# Substitutions in a minibinder against NinB

The target was the NinB protein.

Target sequence: MKWVNAIGYSIQPCEKQGWSILTLRLMTPQDKLDGIIKLLKGKFNLVLKRYEKPRSLNANAYAWVLMDKIAQKLGISKEEVYVRAVKQVGVFNPLNVDIAAYERFKQNWGRHGLGWIVDRLGNDGVKVYFNAYYGSSVYTSSEMARLIDWIVEEAKQQGIDTMTPAERARLIDEWGKGNGNQEGK

Starting binder: MEKLTQKELKKLFKKLKKAIEKYKKLAKKSDKDRIILRYLVAKYLKALAIYYTKFDDDVPEYIDFNDN

Predicted starting complex, target first:
């Protein structure tokens, strides 16, 4: 559902009994509003809702929203999209465990959240070798920027709307600053 | 760390869980805290691998890395 925000109103009587005229000051350009109204044609429902300050997605949340959209376009899982991204730009540790321990380790690591992935490399008959990928929630701002750049490029190739360069810069800056009382740009 | 007993490793997991949960909240906040968090998670990762290799038992602690 798309919202148009209003910051003022007046209500006037209408010459038709039981009807009212509602005039709204809308925070949208006239040409965009005209385009919206033309699509409604004739009678339409009007929904008035208390203003809720928009929640800004942090960089990690945005990355997963885009990865979900890419996954839907490609007909694969979000985890597969994430694995493709992190093989290019990702953060991992190489590791090994005894063969008998591998599935318990993999299951435990994966329980930590989406993106906590074990990528098996092989075995030597005693140990399984793999890369254990960290979930993107623990990425630094430089790591998050590389992840977002890869994901944005992939999303563009799939025809998905993406953030502007200015919004990207703001999200990455906020990711790296923390609660030091600094504001976004 | 490979030489720790099962009891000592369980103690380590409790310490790591506390530290990780602290820095997980701080890591939402700054790169400095994320670097510390990454170090702690790397220690946890190594301890986890050692534990599952040495003991046919599950780890005693669950760490939730999801942001709320």
């Amino acid at each position: 559902m798309k919202w148009v925000n209003a910051i003022g109103y007046s209500i006037q009587p209408c010459e038709k009994q039981g009807w009212s005229i509602l005039t709204l000051r809308l925070m949208t350009p006239q040409d965009k509003l005209d385009g919206i109204i033309k699509l409604l044609k004739g009678k339409f429902n009007l929904v008035l809702k208390r203003y809720e300050k928009p929640r800004s997605l942090n960089a990690n949340a945005y990355a997963w929203v885009l990865m979900d959209k890419i996954a839907q376009k490609l007909g694969i899982s979000k985890e597969e999209v994430y694995v493709r991204a992190v093989k290019q730009v990702g953060v991992f540790n190489p590791l090994n465990v005894d063969i008998a321990a591998y599935e318990r380790f993999k299951q435990n690591w994966g329980r930590h959240g989406l993106g906590w992935i074990v990528d098996r490399l092989g075995n030597d008959g005693v140990k399984v070798y793999f890369n254990a990928y960290y979930g993107s929630s623990v990425y630094t701002s430089s790591e998050m920027a590389r992840l977002i750049d890869w994901i944005v490029e992939e999303a563009k190739q799939q025809g998905i709307d993406t953030m502007t360069p200015a919004e990207r810069a703001r999200l990455i800056d906020e990711w790296g600053k923390g609660n030091g009382n600094q504001e976004g740009k | 760390m490979e030489k720790l007993t099962q009891k000592e490793l369980k103690k380590l997991f409790k310490k790591l869980k506390k530290a990780i949960e602290k820095y997980k909240k701080l890591a939402k906040k700054s790169d400095k805290d994320r670097i510390i968090l990454r170090y702690l998670v790397a220690k946890y990762l190594k301890a986890l691998a050692i534990y599952y290799t040495k003991f046919d038992d599950d780890v005693p602690e669950y760490i939730d890395f999801n942001d709320n």

All structures were computer models, and the effects on binding were predicted from them rather than measured.

## Step 1: Ala49Ser and Asp56Asn

On the binder's second helix, Ala49 rested against target Phe105, while Asp56, in the following loop, formed a salt bridge with target Arg104. In sum, Ala49Ser with Asp56Asn was a predicted setback. Ser49 only grazed the target and Asn56 lost the bridge. Removing the charge or putting a hydroxyl beside an aromatic ring could each have hurt.

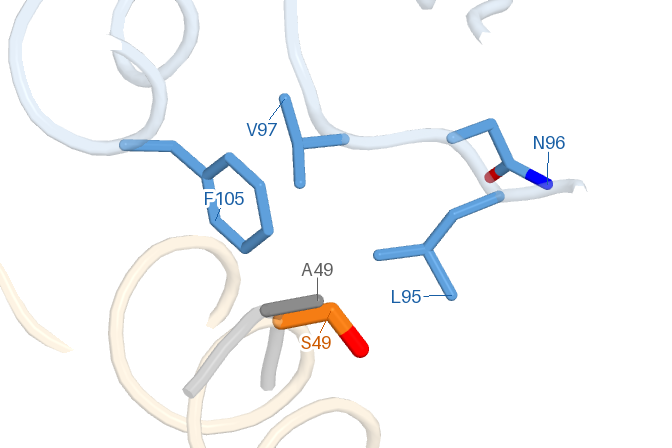
Ala49Ser near target Leu95, Val97 and Phe105, with the old side chain gray, the new one orange and target residues blue. The close-ups each come from a single predicted structure, whose polar contacts are dashed; the text follows the consensus of the predictions, so the two can differ.

## Step 2: Arg34Lys and Leu45Ile

Binder Arg34 hydrogen-bonded to the target's Trp175 backbone, and Leu45 sat among target Asn93, Leu95, Phe105, Trp109 and Ala132. The pair was computed to regress from the incumbent, the best design so far. Lys34 kept the bond, but Ile45 lost Asn93, Leu95 and Ala132, suggesting that a β-branched side chain fitted this pocket poorly.

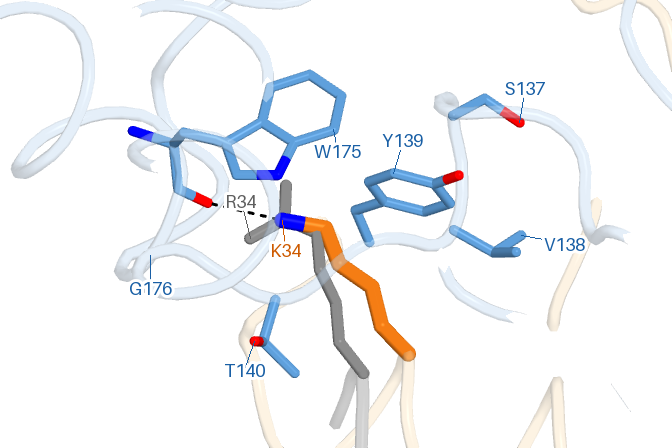
Arg34Lys beside target Val138 and Trp175.

## Step 3: Lys29Gln, Ala49Trp and Tyr52Trp

The binder's Lys29 made backbone hydrogen bonds with target Gly178 and Asn179. Ala49 touched target Phe105, and Tyr52 lay against Arg104, Phe105 and Asn108, hydrogen-bonding to the last. With these substitutions, predicted binding appeared diminished. Gln29 lost the backbone bonds, Trp49 met only Val97 and Trp52 only Arg104. Two indoles a helical turn apart may have been too bulky.

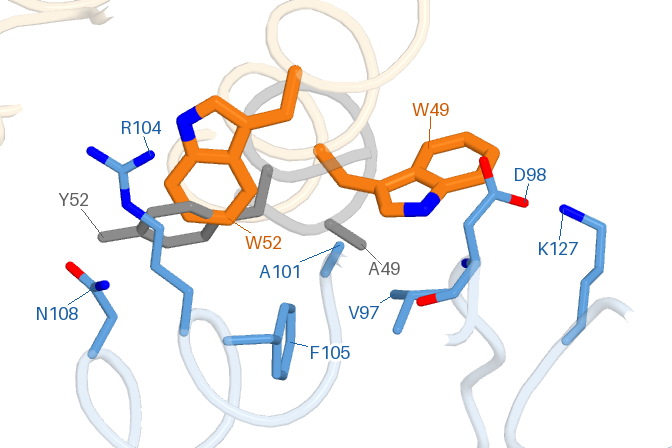
Tyr52Trp and Ala49Trp near target Val97, Arg104, Phe105 and Asn108.

## Step 4: Tyr52Leu and Tyr62Gln

Binder Tyr52 spanned target Arg104, Phe105 and Asn108, whereas Tyr62 merely brushed Arg111. The double mutant roughly preserved modelled binding and was not adopted. Leu52 retained Arg104 and Phe105 but gave up Asn108, so the tyrosine's hydrogen bond looked dispensable. Gln62 stayed peripheral.

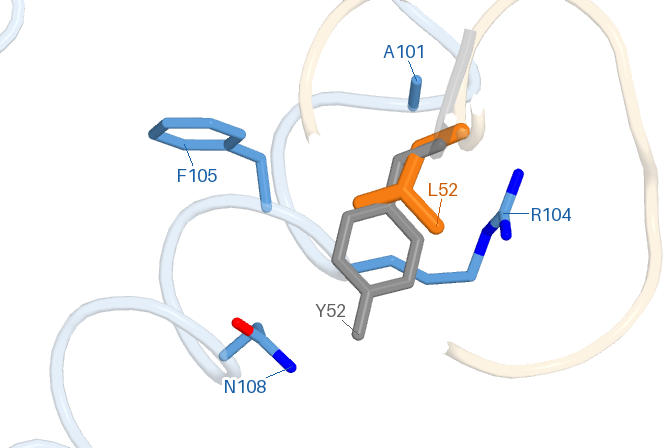
Tyr52Leu beside target Arg104, Phe105 and Asn108.

## Step 5: Lys29Pro and Leu37Met

Binder Lys29 held the target's Gly178–Asn179 loop through its backbone, and Leu37 leaned on target Val138. Following both substitutions, predicted binding was essentially unaltered, and the incumbent stayed. Met37 still met Val138. Proline has no amide hydrogen to donate, but binder Lys28 picked up a backbone bond to Asn179, perhaps compensating.

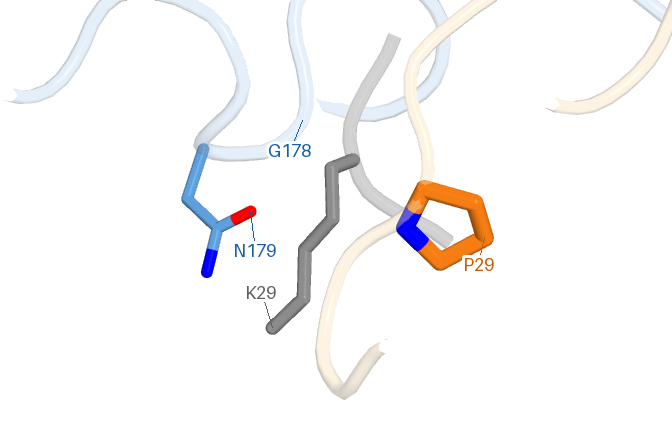
Lys29Pro beside target Gly178 and Asn179.

## Step 6: Arg34Ala and Phe65Tyr

Binder Arg34 reached target Trp175, while Phe65, in the binder's tail, lay on target His112 and Trp116. The computed verdict was a large loss. Tyr65 kept both partners, but Ala34 was too short for Trp175. That missing contact was a plausible cause, although the added hydroxyl could not be excluded.

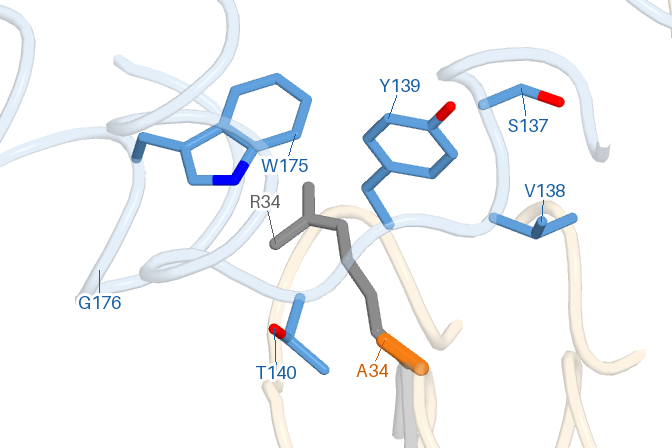
Arg34Ala near target Val138, Tyr139 and Trp175.

## Step 7: Asp31His and Phe65Val

Binder Asp31 nestled against target Thr140, Ser141 and Gly176, hydrogen-bonding to the latter two; Phe65 covered His112 and Trp116. Together the substitutions amounted to a severe predicted setback. Val65 retained its partners, but His31 lost the hydrogen bonds. Ser141 begins a target helix, where a small carboxylate probably fitted better than an imidazole.

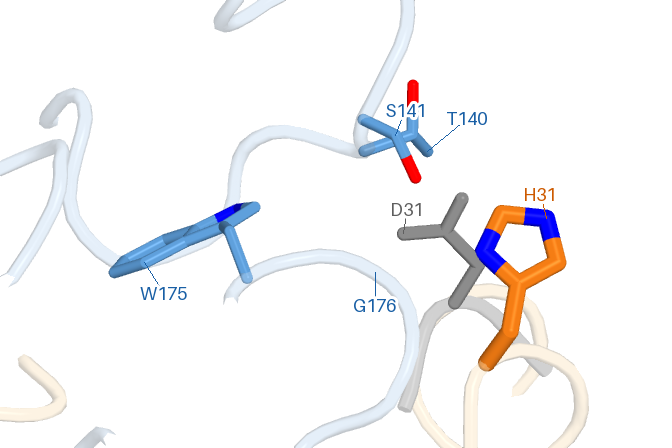
Asp31His beside target Thr140, Ser141 and Gly176.

## Step 8: Thr53Asn and Asn66Asp

At the end of the binder's second helix, Thr53 touched target Asp98, while Asn66 in the tail skimmed His112. This variant was predicted to improve on the incumbent and replaced it. Asn53 added contact with Val97 and a hydrogen bond to the Asp98 backbone. Asp66 had no stable partner, making the amide's grip on the target strand the likelier explanation.

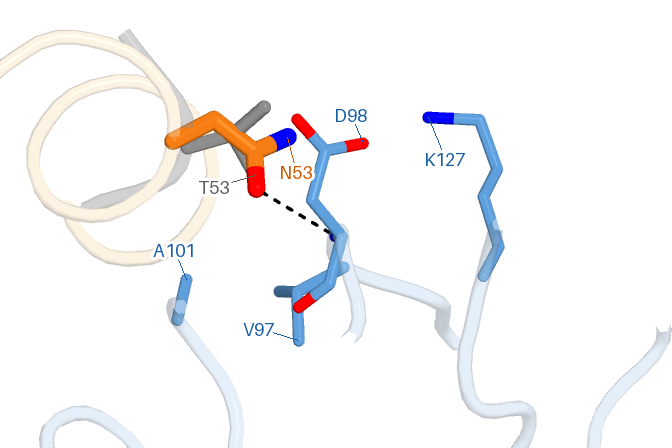
Thr53Asn beside target Val97 and Asp98.

## Step 9: Lys29Ile, Leu37Val and Phe65Ala

Binder Lys29 now only grazed the target, Leu37 contacted target Val138, and Phe65 met His112 and Trp116. With all three replaced, modelled binding appeared weaker. Ile29 remained marginal, Val37 scarcely reached Val138, and Ala65 lost Trp116 despite gaining a backbone bond to His112. Shortening two hydrophobic side chains probably left less surface buried.

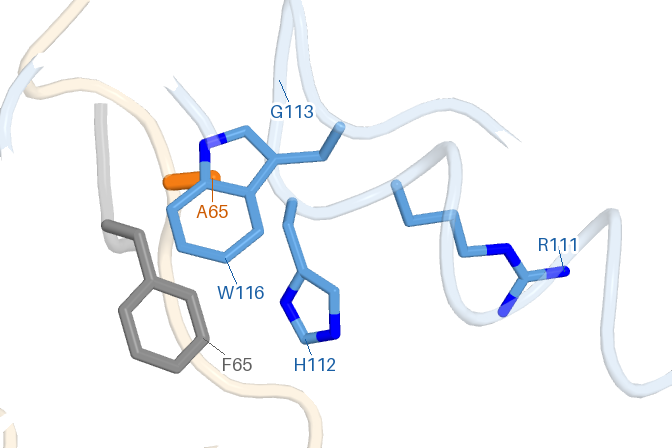
Phe65Ala near target His112 and Trp116.

## Step 10: Arg38Met, Asn53Arg and Ile63Gln

Binder Arg38 lay against target Val91 and Tyr134, bonded to the Val138 backbone and paired with Glu143. Asn53 held target Asp98, and Ile63 brushed His112. The triple mutant's predicted binding was greatly diminished. It could not be placed reliably, so its contacts were unknown. Methionine cannot form arginine's salt bridge, but that explanation remained conjecture.

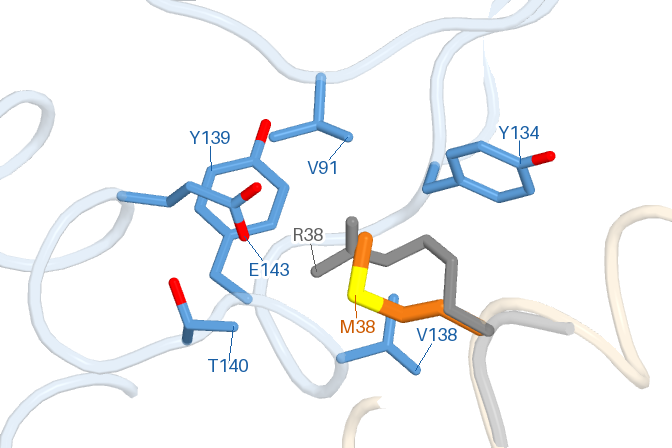
Arg38Met, with the variant laid onto the earlier design's pose, near target Tyr134, Val138 and Glu143.

## Step 11: Ala27Thr and Phe65Tyr

Binder Ala27 had no regular partner, and Phe65 rested on target His112 and Trp116. After these substitutions, computed binding was reduced. Thr27 grazed the target's tail, and Tyr65 kept both partners while adding a backbone bond. Binder Tyr44 traded its hydrogen bond from target His112 to Asn108, but the contacts offered no clear explanation.

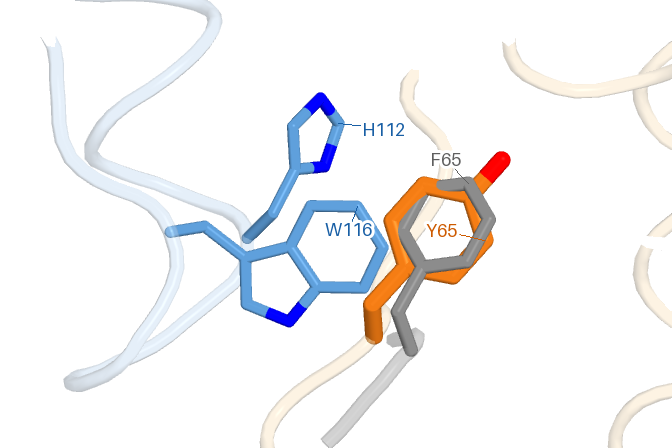
Phe65Tyr beside target His112 and Trp116.

## Step 12: Asp31Thr and Arg34Ala

Binder Asp31 bonded to target Ser141 and Gly176, and Arg34 to Trp175. The predicted verdict was neutral, and the incumbent stood. All those bonds vanished, with Thr31 and Ala34 lying instead by the target's C-terminal tail, around Lys185. This alternative arrangement may have compensated, so neither original residue could be called indispensable.

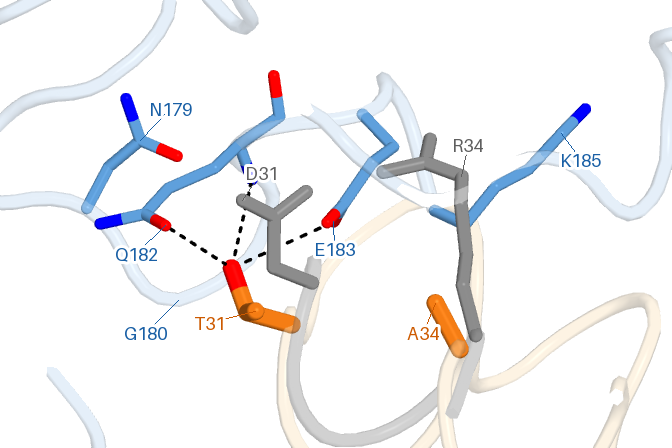
Asp31Thr and Arg34Ala, with the old binder laid onto the new pose, near target Glu183 and Lys185.

## Step 13: Asp31Gly, Leu45Ile and Ile63Met

Binder Asp31 gripped target Ser141, Leu45 filled the pocket by Phe105 and Trp109, and Ile63 skimmed His112. The combination proved a major predicted setback. Gly31 kept only the backbone bond to Gly176, Ile45 again lost Ala132, and Met63 gained a backbone bond to His112. Losing Ser141 without a replacement partner probably contributed, and glycine may also have loosened the binder helix.

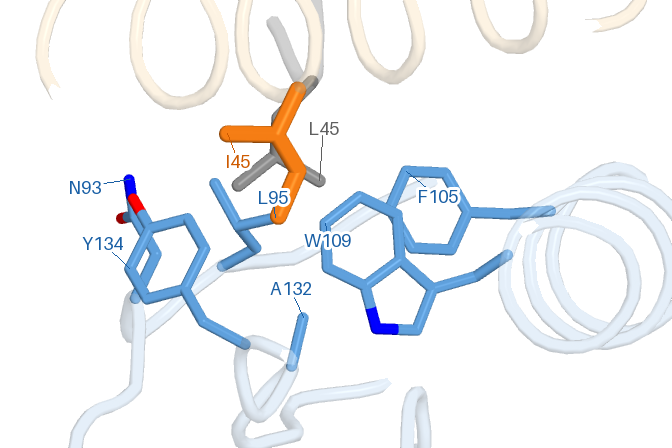
Leu45Ile among target Leu95, Phe105, Trp109 and Ala132.

## Step 14: Ala27Met, Val41Ile and Asn68Met

Binder Ala27 was free of the target, Val41 sat against target Trp116 and Tyr134, and Asn68 touched target Trp64 and Lys185. Modelled binding was about level with the incumbent, which was retained. Neither methionine found a lasting partner. Ile41 added Trp109 as binder Leu48 lost it, so the extra carbon may simply have redistributed the packing.

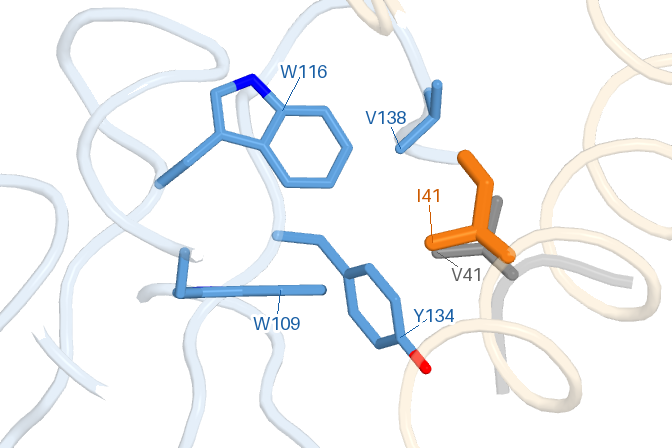
Val41Ile among target Trp109, Trp116 and Tyr134.

## Step 15: Ala42Lys, Leu45Met and Leu48Met

Binder Ala42 hardly reached target Asn93, Leu45 occupied the central pocket, and Leu48 lay on target Phe105, Asn108 and Trp109. With these substitutions, predicted binding appeared enhanced, and all three were carried forward. Lys42 settled against Asn93, and binder Asp58 gained a salt bridge to target Arg104. The methionines lost Ala132 and Trp109 respectively, though their flexibility may have suited the aromatic surface. No single substitution could be credited.

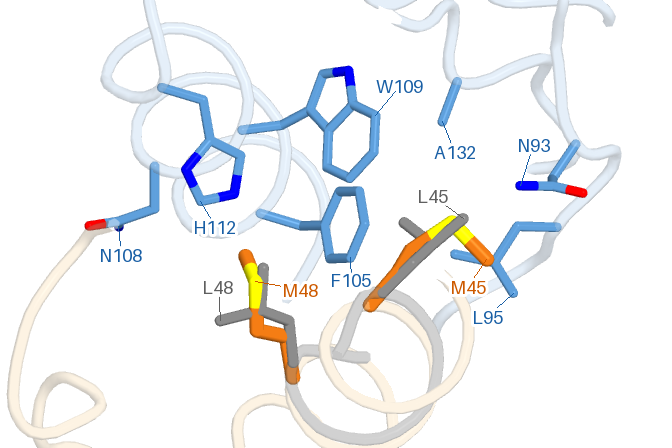
Leu45Met and Leu48Met against target Leu95, Phe105, Asn108 and Trp109.

## Step 16: Lys29Pro and Asp57Glu

Both binder loop residues were marginal, Lys29 near target Trp175 and Gly178, and Asp57 near Arg104. The mutant's computed binding was enhanced, making it the incumbent. Pro29 and Glu57 stayed marginal, but binder Lys28 engaged target Asn179 and Met48 reached Trp109. The benefit was probably indirect, and since Lys29Pro had been part of a neutral pair in step 5, proline alone might not explain it.

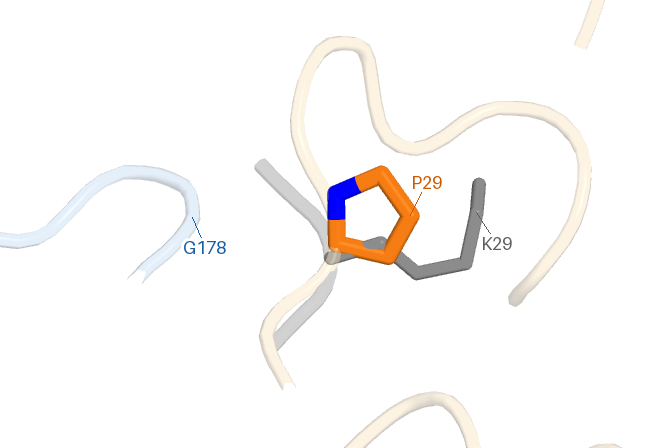
Lys29Pro beside target Gly178.

## Step 17: Asp31Asn, Arg34Asn and Asn53Phe

Binder Asp31 bonded to target Ser141 and Gly176, Arg34 to the Ser137 and Trp175 backbones, and Asn53 to the Asp98 backbone. Following the substitutions, predicted binding was sharply reduced. The binder shifted, yet Asn31 kept the aspartate's contacts. Asn34 traded its bonds for one to Tyr139, and Phe53 lost its hydrogen bond, so the trouble more plausibly lay with these two.

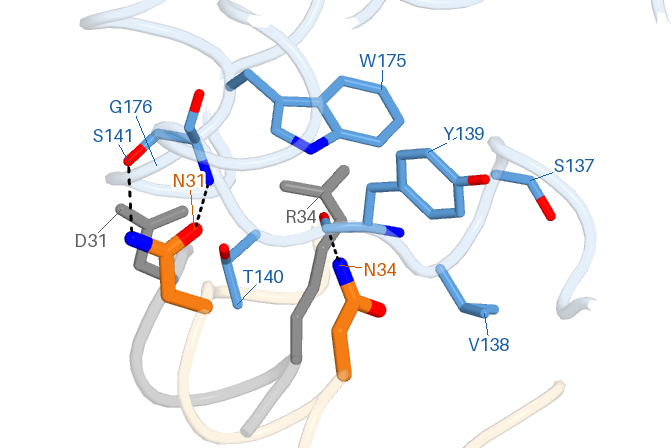
Asp31Asn and Arg34Asn near target Val138, Tyr139, Ser141 and Trp175.

## Step 18: Asn53Ser and Glu57Asp

Binder Asn53 contacted target Val97 and Asp98, and Glu57 brushed Arg104. The modelled verdict was a loss. Ser53 seemed too short to bond to Asp98. Asp57 gained a backbone bond to Arg104, but binder Asp56 and Asp58 both lost their salt bridges to it, which may have been equally costly.

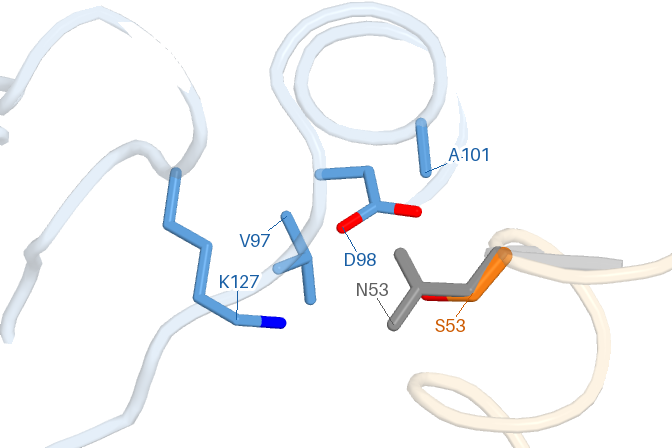
Asn53Ser near target Val97, Asp98 and Ala101.

## The final design

The best design came from step 16 and carried Lys29Pro, Ala42Lys, Leu45Met, Leu48Met, Thr53Asn, Asp57Glu and Asn66Asp. It was predicted to bind far better than the starting binder, with a confidently modelled interface.

Final binder: MEKLTQKELKKLFKKLKKAIEKYKKLAKPSDKDRIILRYLVKKYMKAMAIYYNKFDEDVPEYIDFDDN

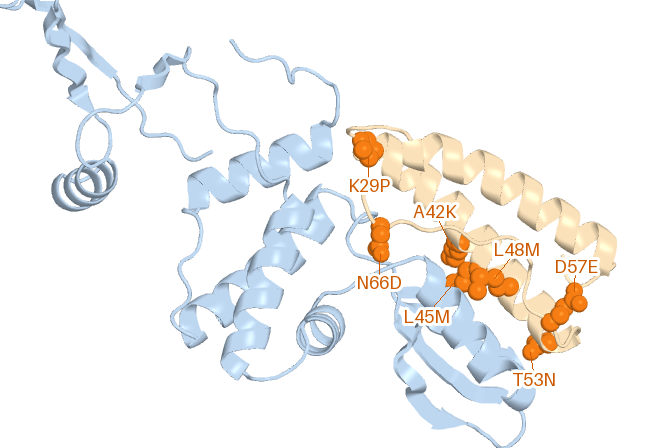
The final complex, with the target pale blue, the binder pale orange and side chains that differ from the start as orange spheres.

## What NinB wanted from a binder

The predictions favored a helix with a hydrophobic middle and polar anchors at both ends. Centrally, binder positions 45 and 48 suited methionine against target Phe105 and Trp109, with Lys42 alongside on Asn93. Position 41 accepted valine or isoleucine, 37 leucine or methionine, and 52 tyrosine or leucine, while 49 was best left as alanine.

At one end, the models favored binder Asp31 on target Ser141, Arg34 reaching Trp175 and Arg38 paired with Glu143, although the first two were once replaced together without predicted cost. At the other, they favored Asn53 on the target's Asp98 backbone, aspartates at 56 and 58 beside Arg104, and Phe65 on His112 and Trp116.

The changes to avoid were isoleucine at 45, paired tryptophans at 49 and 52, neutralizing 38 or 56, and replacing Asn53 or Phe65. Each appeared only in designs predicted to bind worse, but always alongside other substitutions, so the individual blame remained an inference.